# Substitutions in a nanobody against an NTF2 family protein

The target is a nuclear transport factor 2 family protein from *Pseudomonas*.

Target sequence: MTLKEQIQAVEDALAAAMSKKNSAEIASLYAVDARLMPHGVPTLSGRTAIQGFFDQAFNMGIVGGKFTALEVEGTDDEASEIGSFELFVETSPGIRGTAEKGRYFVMWKRVEGQWLLFRDIINSDENSN

Starting nanobody, the first template, numbered sequentially along the chain: EVQLVESGGGVVQPGGSLRLSCAASGSDFRYVLSAWYRQAPGKQRELVALILLSGRTKSADSVKGRFTISRVNAKDTVYLQMNSLRPEDTALYYCYMNDGRIFNIKEYWGQGTLVTVSS

In silico complex, binder last:
């Protein structure tokens, strides 16, 4: 597998965890000392804060996401990613619509053979849809 | 720009009822979550009830069975029906809305409407 394919596989695992609304599983894909930096929210440091953020996302109606690696560069144990995201809400029972789109930059590190999100900066599109 | 205007607050005796209204202006605004929060003197603001775009609702345990949130999509209006009011429900009640963005949160707050429950 290429580096990009390896990173995409973790992004797909993140999306799968979001579809299950499993915030602990989402947080486990981040490094223990990871930082998640959404716009307009103070930096979320560590797995507990990141888990709480996704718990709140599900309480606000998020039912899933899609994360696409566009560019990936790095070594066997450190990588950088530029990607795009789309988040989904339920617009009526069983019907999904887009809540938010944008792009992100992630620094990755490989810990005991597993790629983990280390620094995650997200920048939403102003005109999502 | 989006503006939220609350109405329907007032003074009521214990056991009484009030219906709060929140009207949103700016019709191109897409909201996913609408909610009522309240803040009593010396307390932190707390969620009372919310309603999602899907129609799903959630209420604080302290108001379950007494308060009902609802929405009229054609009017961009959110209501809070408050029954069996108690003195501890006395607070400033705020309308809240957001468009469902979590990575770029956009929130809208009303100025609040006062509810006083006293004998």
């Amino acid at each position: 597998m290429t580096l990009k394919e390896q990173i995409q596989a973790v992004e797909d695992a993140l999306a799968a965890a979001m579809s299950k609304k499993n915030s602990a599983e989402i947080a486990s894909l981040y490094a223990v000392d990871a930082r998640l930096m959404p716009h307009g929210v103070p930096t979320l440091s560590g797995r507990t804060a990141i888990q709480g953020f996704f718990d709140q996302a599900f309480n606000m109606g998020i039912v899933g996401g899609k994360f696409t690696a566009l560019e990936v560069e790095g070594t066997d144990d450190e990588a950088s990613e530029i990607g795009s995201f789309e988040l989904f809400v339920e617009t009526s029972p069983g019907i999904r619509g887009t809540a938010e789109k944008g792009r992100y930059f992630v620094m990755w590190k490989r810990v005991e053979g597993q790629w983990l999100l280390f620094r995650d900066i997200i920048n939403s599109d102003e005109n999502s849809n | 720009e989006v503006q939220l205007v609350e109405s329907g607050g007032g003074v009521v005796q214990p056991g009484g009822s009030l219906r709060l209204s929140c009207a949103a202006s700016g019709s191109d605004f897409r909201y996913v979550l609408s909610a009522w929060y309240r803040q009593a003197p010396g307390k932190q603001r707390e969620l009372v009830a919310l309603i999602l775009l899907s129609g799903r609702t959630k209420s604080a345990d302290s108001v379950k069975g007494r308060f009902t949130i609802s929405r009229v999509n054609a009017k961009d209006t959110v209501y809070l029906q408050m029954n069996s009011l108690r003195p501890e429900d006395t607070a400033l009640y705020y309308c809240y809305m957001n468009d469902g963005r979590i990575f770029n949160i956009k929130e809208y707050w009303g100025q609040g409407t006062l509810v006083t429950v006293s004998s």

Every structure and every binding outcome described here is computed, and none has been measured.

Candidate 1. The substitution is R56K, in CDR2 of the binder. Predicted affinity for the target after R56K: about unchanged. In the template, R56 forms a salt bridge with the target's E90, and K56 forms one with the same residue. The likely reason for the even result is that lysine keeps the positive charge that faces this acid. The template stays as it was, with R56.

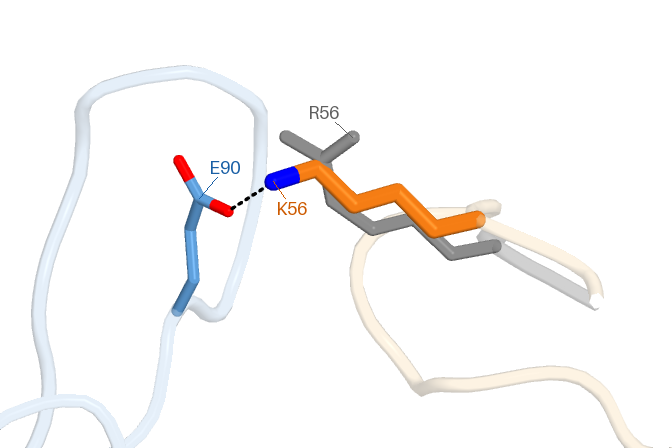
R56K in close-up, with the old side chain gray, the new one orange and target residue E90 blue. These views use one predicted model apiece and draw its polar contacts as dashes; the discussion ignores those that don't recur across predictions.

Candidate 2. The substitution is F103E, in CDR3. With F103E, the binder is expected to bind far less tightly. In the template, F103 is surrounded by the target's P38, F53, F54, F85, L87 and I122, and its backbone hydrogen-bonds with H39 and E100. The model cannot place E103 reliably, so no new contacts can be read. A plausible reason is that a charged side chain is poorly suited to a greasy, aromatic pocket. F103 is kept.

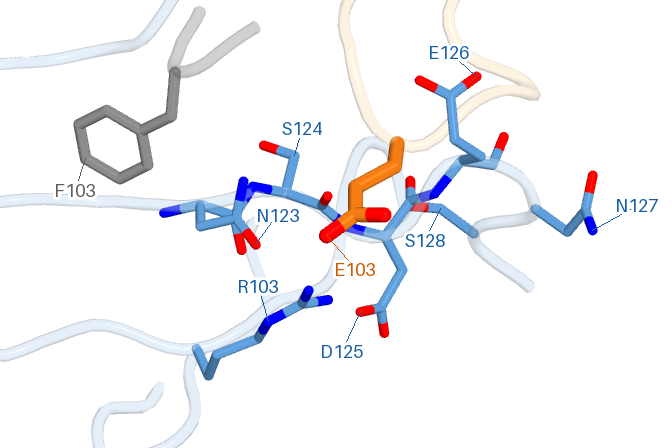
F103E laid onto the earlier design's pose, with target residues R103, N123, S124, D125, E126, N127 and S128 drawn.

Candidate 3. The substitution is L52D, in CDR2. The predicted affinity of the L52D variant, set against the template, comes out behind. L52 rests against the target's G61, whereas D52 has no lasting contact with the target. Elsewhere, the binder's R30 side chain gains a hydrogen bond to the backbone of target A99 and N98 gains contact with M60, while N104 loses S124. Those gains do not appear to make up for replacing a hydrophobic side chain with a charged one that finds no partner. The template keeps L52.

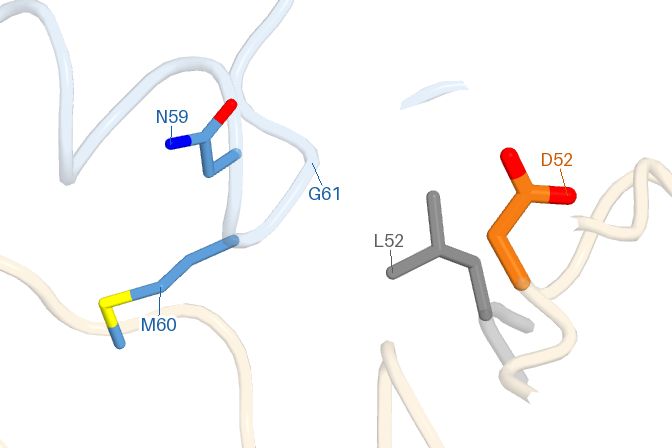
L52D in close-up, with target residues N59, M60 and G61 drawn.

Candidate 4. Two substitutions come together, R101N and F103I, both in CDR3. Against the template, the R101N and F103I variant is predicted to lose on affinity by a wide margin. R101 touches the target's E100 and E126, and its side chain hydrogen-bonds to the backbone of E126; F103 fills the hydrophobic pocket described above. In the variant, neither N101 nor I103 is placed with any confidence. Isoleucine is hydrophobic but has no aromatic ring, which may matter here, yet this candidate alone cannot say which substitution does the damage. Neither is carried forward.

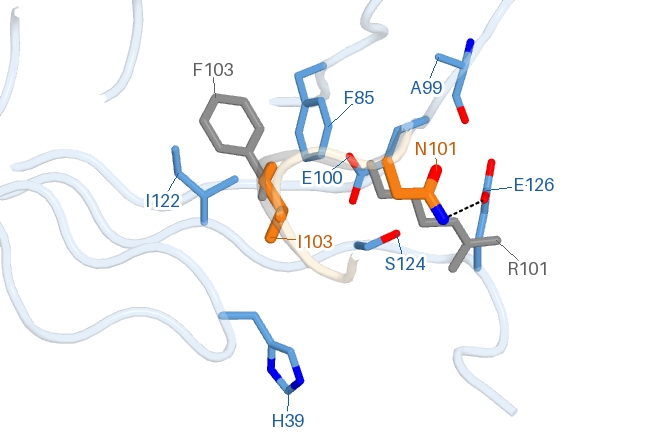
R101N and F103I in close-up, with target residues H39, F85, A99, E100, I122, S124 and E126 drawn.

Candidate 5. The substitution is R101N by itself. Predicted call: it does next to nothing to binding. N101 still touches the target's E100 but gives up E126, including the side chain's hydrogen bond to that residue's backbone. Other binder residues shift too: R30 gains a hydrogen bond to the backbone of A99, F103 gains E100, and I105 trades V41 for M60, while N104 loses S124. These gains may offset the loss at 101. The result also makes F103I the more likely source of the previous candidate's trouble, although an effect of the pair together remains possible. The template keeps R101.

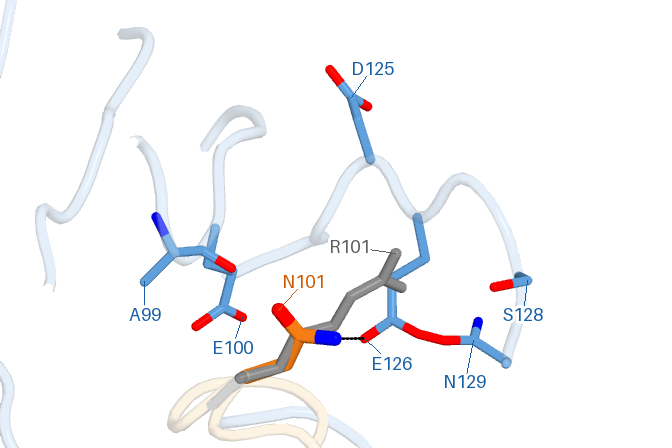
R101N in close-up, with target residues A99, E100, D125, E126, S128 and N129 drawn.

Candidate 6. The substitution is L33Y, in CDR1. Predicted affinity for the target after L33Y: improved. L33 touches only the target's M60, while Y33 lies against both N59 and M60. The binder's I102 gives up its own contact with M60 in the exchange. The larger aromatic side chain probably helps by covering more of the target's surface. L33Y is carried forward, and the template now has Y33.

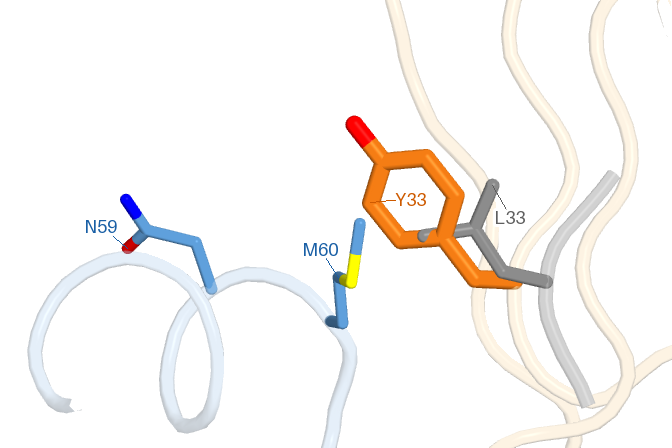
L33Y in close-up, with target residues N59 and M60 drawn.

Candidate 7. The substitution is I105L, in CDR3. With I105L, the binder is expected to bind more tightly. I105 sits against the target's V41, and L105 sits against M60 instead. F103 gains contacts with P38 and E100, but V32 loses V89 and L52 loses G61. Leucine is as hydrophobic as isoleucine but branches differently, which may suit M60 better; with contacts both won and lost, that is only a partial explanation. I105L joins the template.

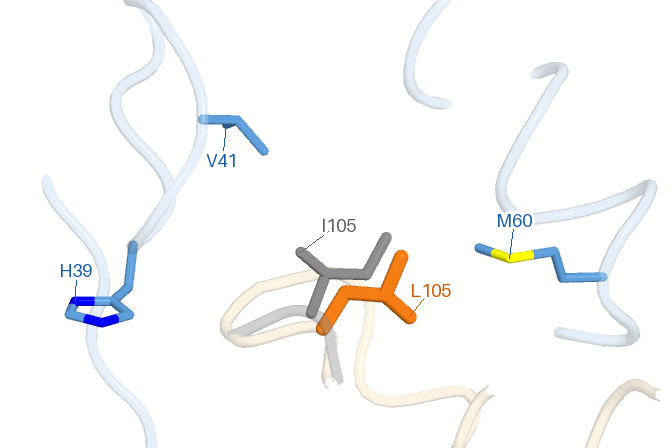
I105L in close-up, with target residues H39, V41 and M60 drawn.

Candidate 8. Two substitutions come together, Y31F in CDR1 and L52W in CDR2. The predicted affinity of this double variant, set against the template, comes out ahead. Residue 31 has no lasting contact with the target before or after. L52 lies against the target's M60, while the side chain of W52 hydrogen-bonds to the backbone of N59 and M60. In addition, R30 gains a side-chain hydrogen bond to the backbone of T98, V32 touches V89 and Y33 touches N59. Tryptophan can form a hydrogen bond that leucine cannot, a likely contribution, but the two substitutions were never separated. Both enter the template.

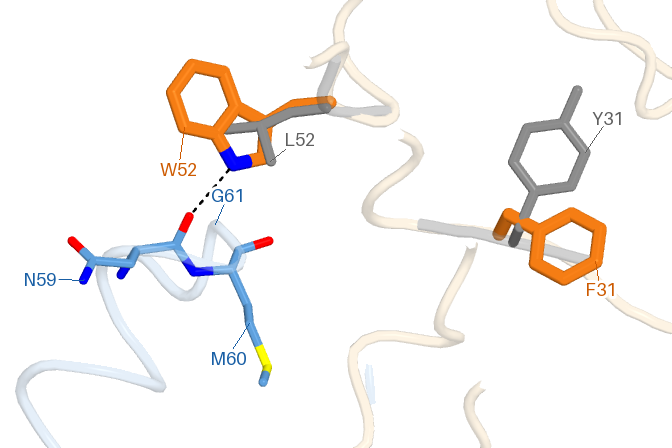
Y31F and L52W in close-up, with target residues N59, M60 and G61 drawn.

Candidate 9. The substitution is S54T, in CDR2. Against the template, the S54T variant is predicted to lose on affinity by a wide margin. T54 touches the same target residues as S54 does, E90 and S92. The losses lie elsewhere: R30 no longer hydrogen-bonds to T98, W52 drops its bond to M60, and R56 leaves P93, while L105 gains V41. Threonine's extra methyl group may crowd a tight spot, though the contacts do not fully explain so large a drop. S54 is kept.

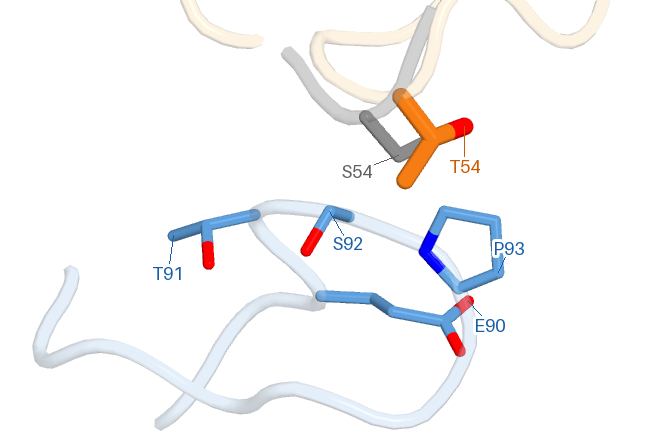
S54T in close-up, with target residues E90, T91, S92 and P93 drawn.

Candidate 10. The substitution is D28H, in CDR1. Predicted call: it does next to nothing to binding. Neither D28 nor H28 holds a lasting contact with the target, and the only change listed is that F103 loses P38. A residue away from the interface would be expected to matter little. The template keeps D28.

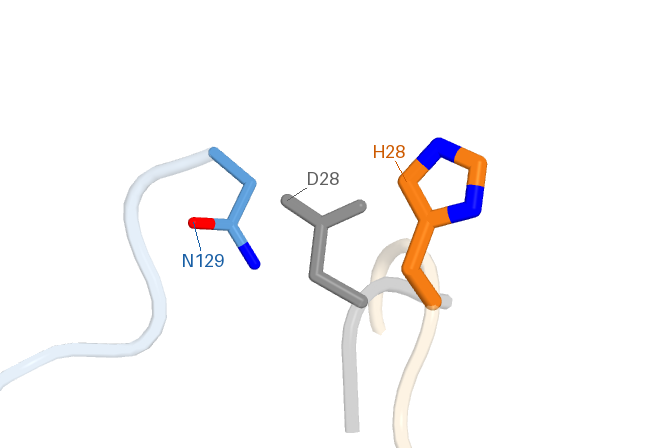
D28H in close-up, with target residue N129 drawn.

Candidate 11. The substitution is L53K, in CDR2. Predicted affinity for the target after L53K: reduced. L53 rests against the target's T91, while K53 makes only marginal contact with E90 and T91. R30 also loses its hydrogen bond to the backbone of T98. Lysine's positive charge near E90 does not seem to repay the lost hydrophobic contact. L53 stays in the template.

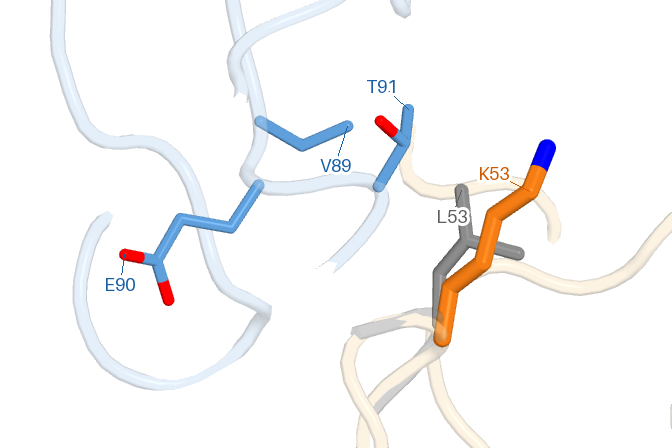
L53K in close-up, with target residues V89, E90 and T91 drawn.

Candidate 12. The substitution is Y33F, in CDR1. With Y33F, the binder is expected to bind about as tightly as before. Y33 and F33 both lie against the target's N59 and M60. The two side chains differ only by a hydroxyl group, so the aromatic ring probably does most of the work here. The template keeps Y33.

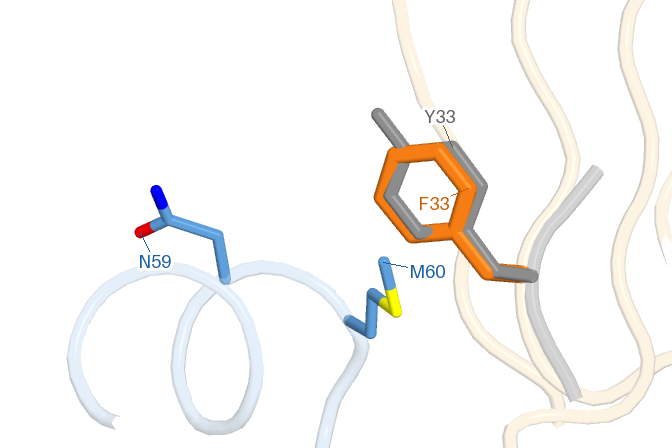
Y33F in close-up, with target residues N59 and M60 drawn.

Candidate 13. The substitution is S54L, in CDR2. The predicted affinity of the S54L variant, set against the template, comes out far behind. S54 touches the target's E90 and S92, but the model gives no dependable position for L54. Leucine is both bulkier than serine and unable to hydrogen-bond through its side chain, so size, lost polarity or both could be to blame. S54 is kept.

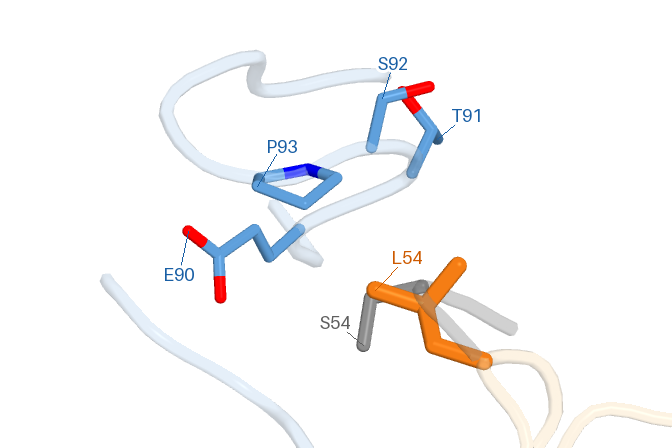
S54L in close-up, with target residues E90, T91, S92 and P93 drawn.

Candidate 14. Two substitutions come together, N98P and R101K, both in CDR3. Against the template, this double variant is predicted to lose on affinity by a wide margin. P98 touches the target's M60 more firmly than N98 does. K101 keeps contact with E100, and its side chain hydrogen-bonds to the backbone of E126 where R101 uses that of D125. Meanwhile F103 gains N123, W52 loses its bond to M60, and the backbone of N104 loses its bond to E100. Proline stiffens a chain and may disturb the loop, but the pair was not separated, so the cause stays open. Neither is carried forward.

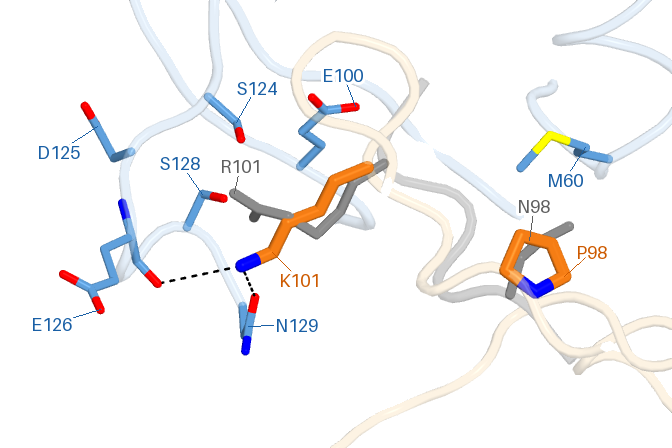
N98P and R101K in close-up, with target residues M60, E100, S124, D125, E126, S128 and N129 drawn.

Candidate 15. The substitution is F103P, in CDR3. Predicted call: it strongly reduces binding. F103 touches the target's P38, F53, F54, F85, L87, E100 and I122, with backbone hydrogen bonds to H39 and E100. P103 cannot be placed reliably. Proline is smaller and has no aromatic ring, so it probably cannot fill the same pocket. The template keeps F103.

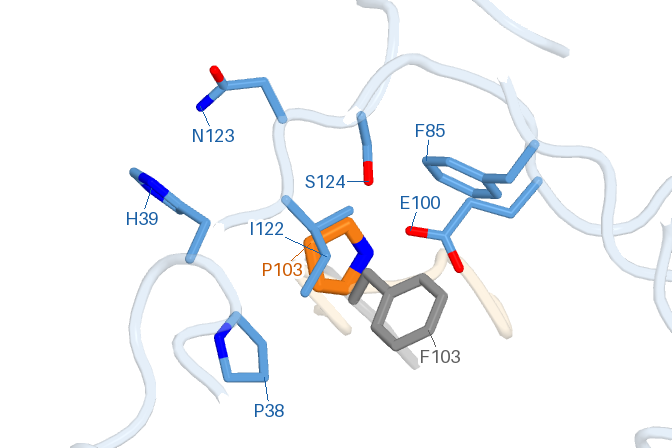
F103P laid onto the earlier design's pose, with target residues P38, H39, F85, E100, I122, N123 and S124 drawn.

The best design is therefore the template formed at candidate 8, which carries Y31F, L33Y, L52W and I105L. It is predicted to bind far more tightly than the starting nanobody.

Final nanobody: EVQLVESGGGVVQPGGSLRLSCAASGSDFRFVYSAWYRQAPGKQRELVALIWLSGRTKSADSVKGRFTISRVNAKDTVYLQMNSLRPEDTALYYCYMNDGRIFNLKEYWGQGTLVTVSS

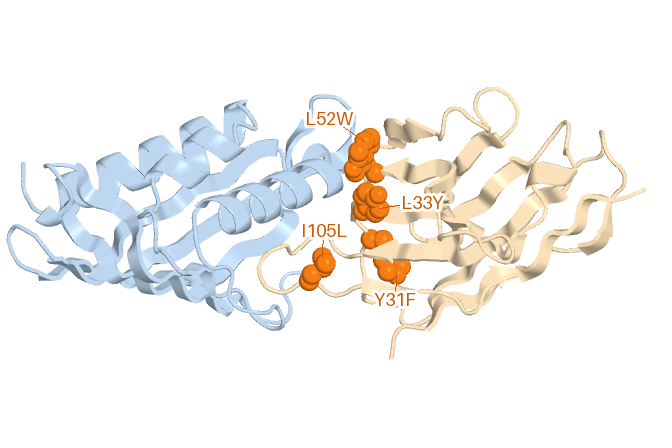
The whole final complex, with the target pale blue, the binder pale orange and the side chains that differ from the start shown as orange spheres.

What does this target want from a binder? The predictions favor a large aromatic side chain at the center, where F103 fills a pocket lined by the target's F53, F54, F85, L87 and I122. Glutamate and proline both fare badly there, and isoleucine probably does too, though it was tried only alongside R101N. Next to it, I102 also reaches into this hydrophobic surface, but it was never varied.

Around the target's N59 and M60, the predictions favor an aromatic residue at 33, with or without a hydroxyl, and leucine over isoleucine at 105. At 52, aspartate is disfavored and tryptophan looks promising, with the reservation that it arrived together with Y31F.

Along the strand with E90, T91 and S92, position 56 calls for a positive charge to pair with E90; arginine and lysine serve about equally. Position 53 prefers leucine to lysine. Position 54 is best left as a small serine, since even threonine is predicted to cost a great deal.

Position 101 is more forgiving: asparagine alone changes little, and lysine was tried only with N98P, a pair best avoided. Position 28, away from the contact surface, offers little to gain from the one change tried.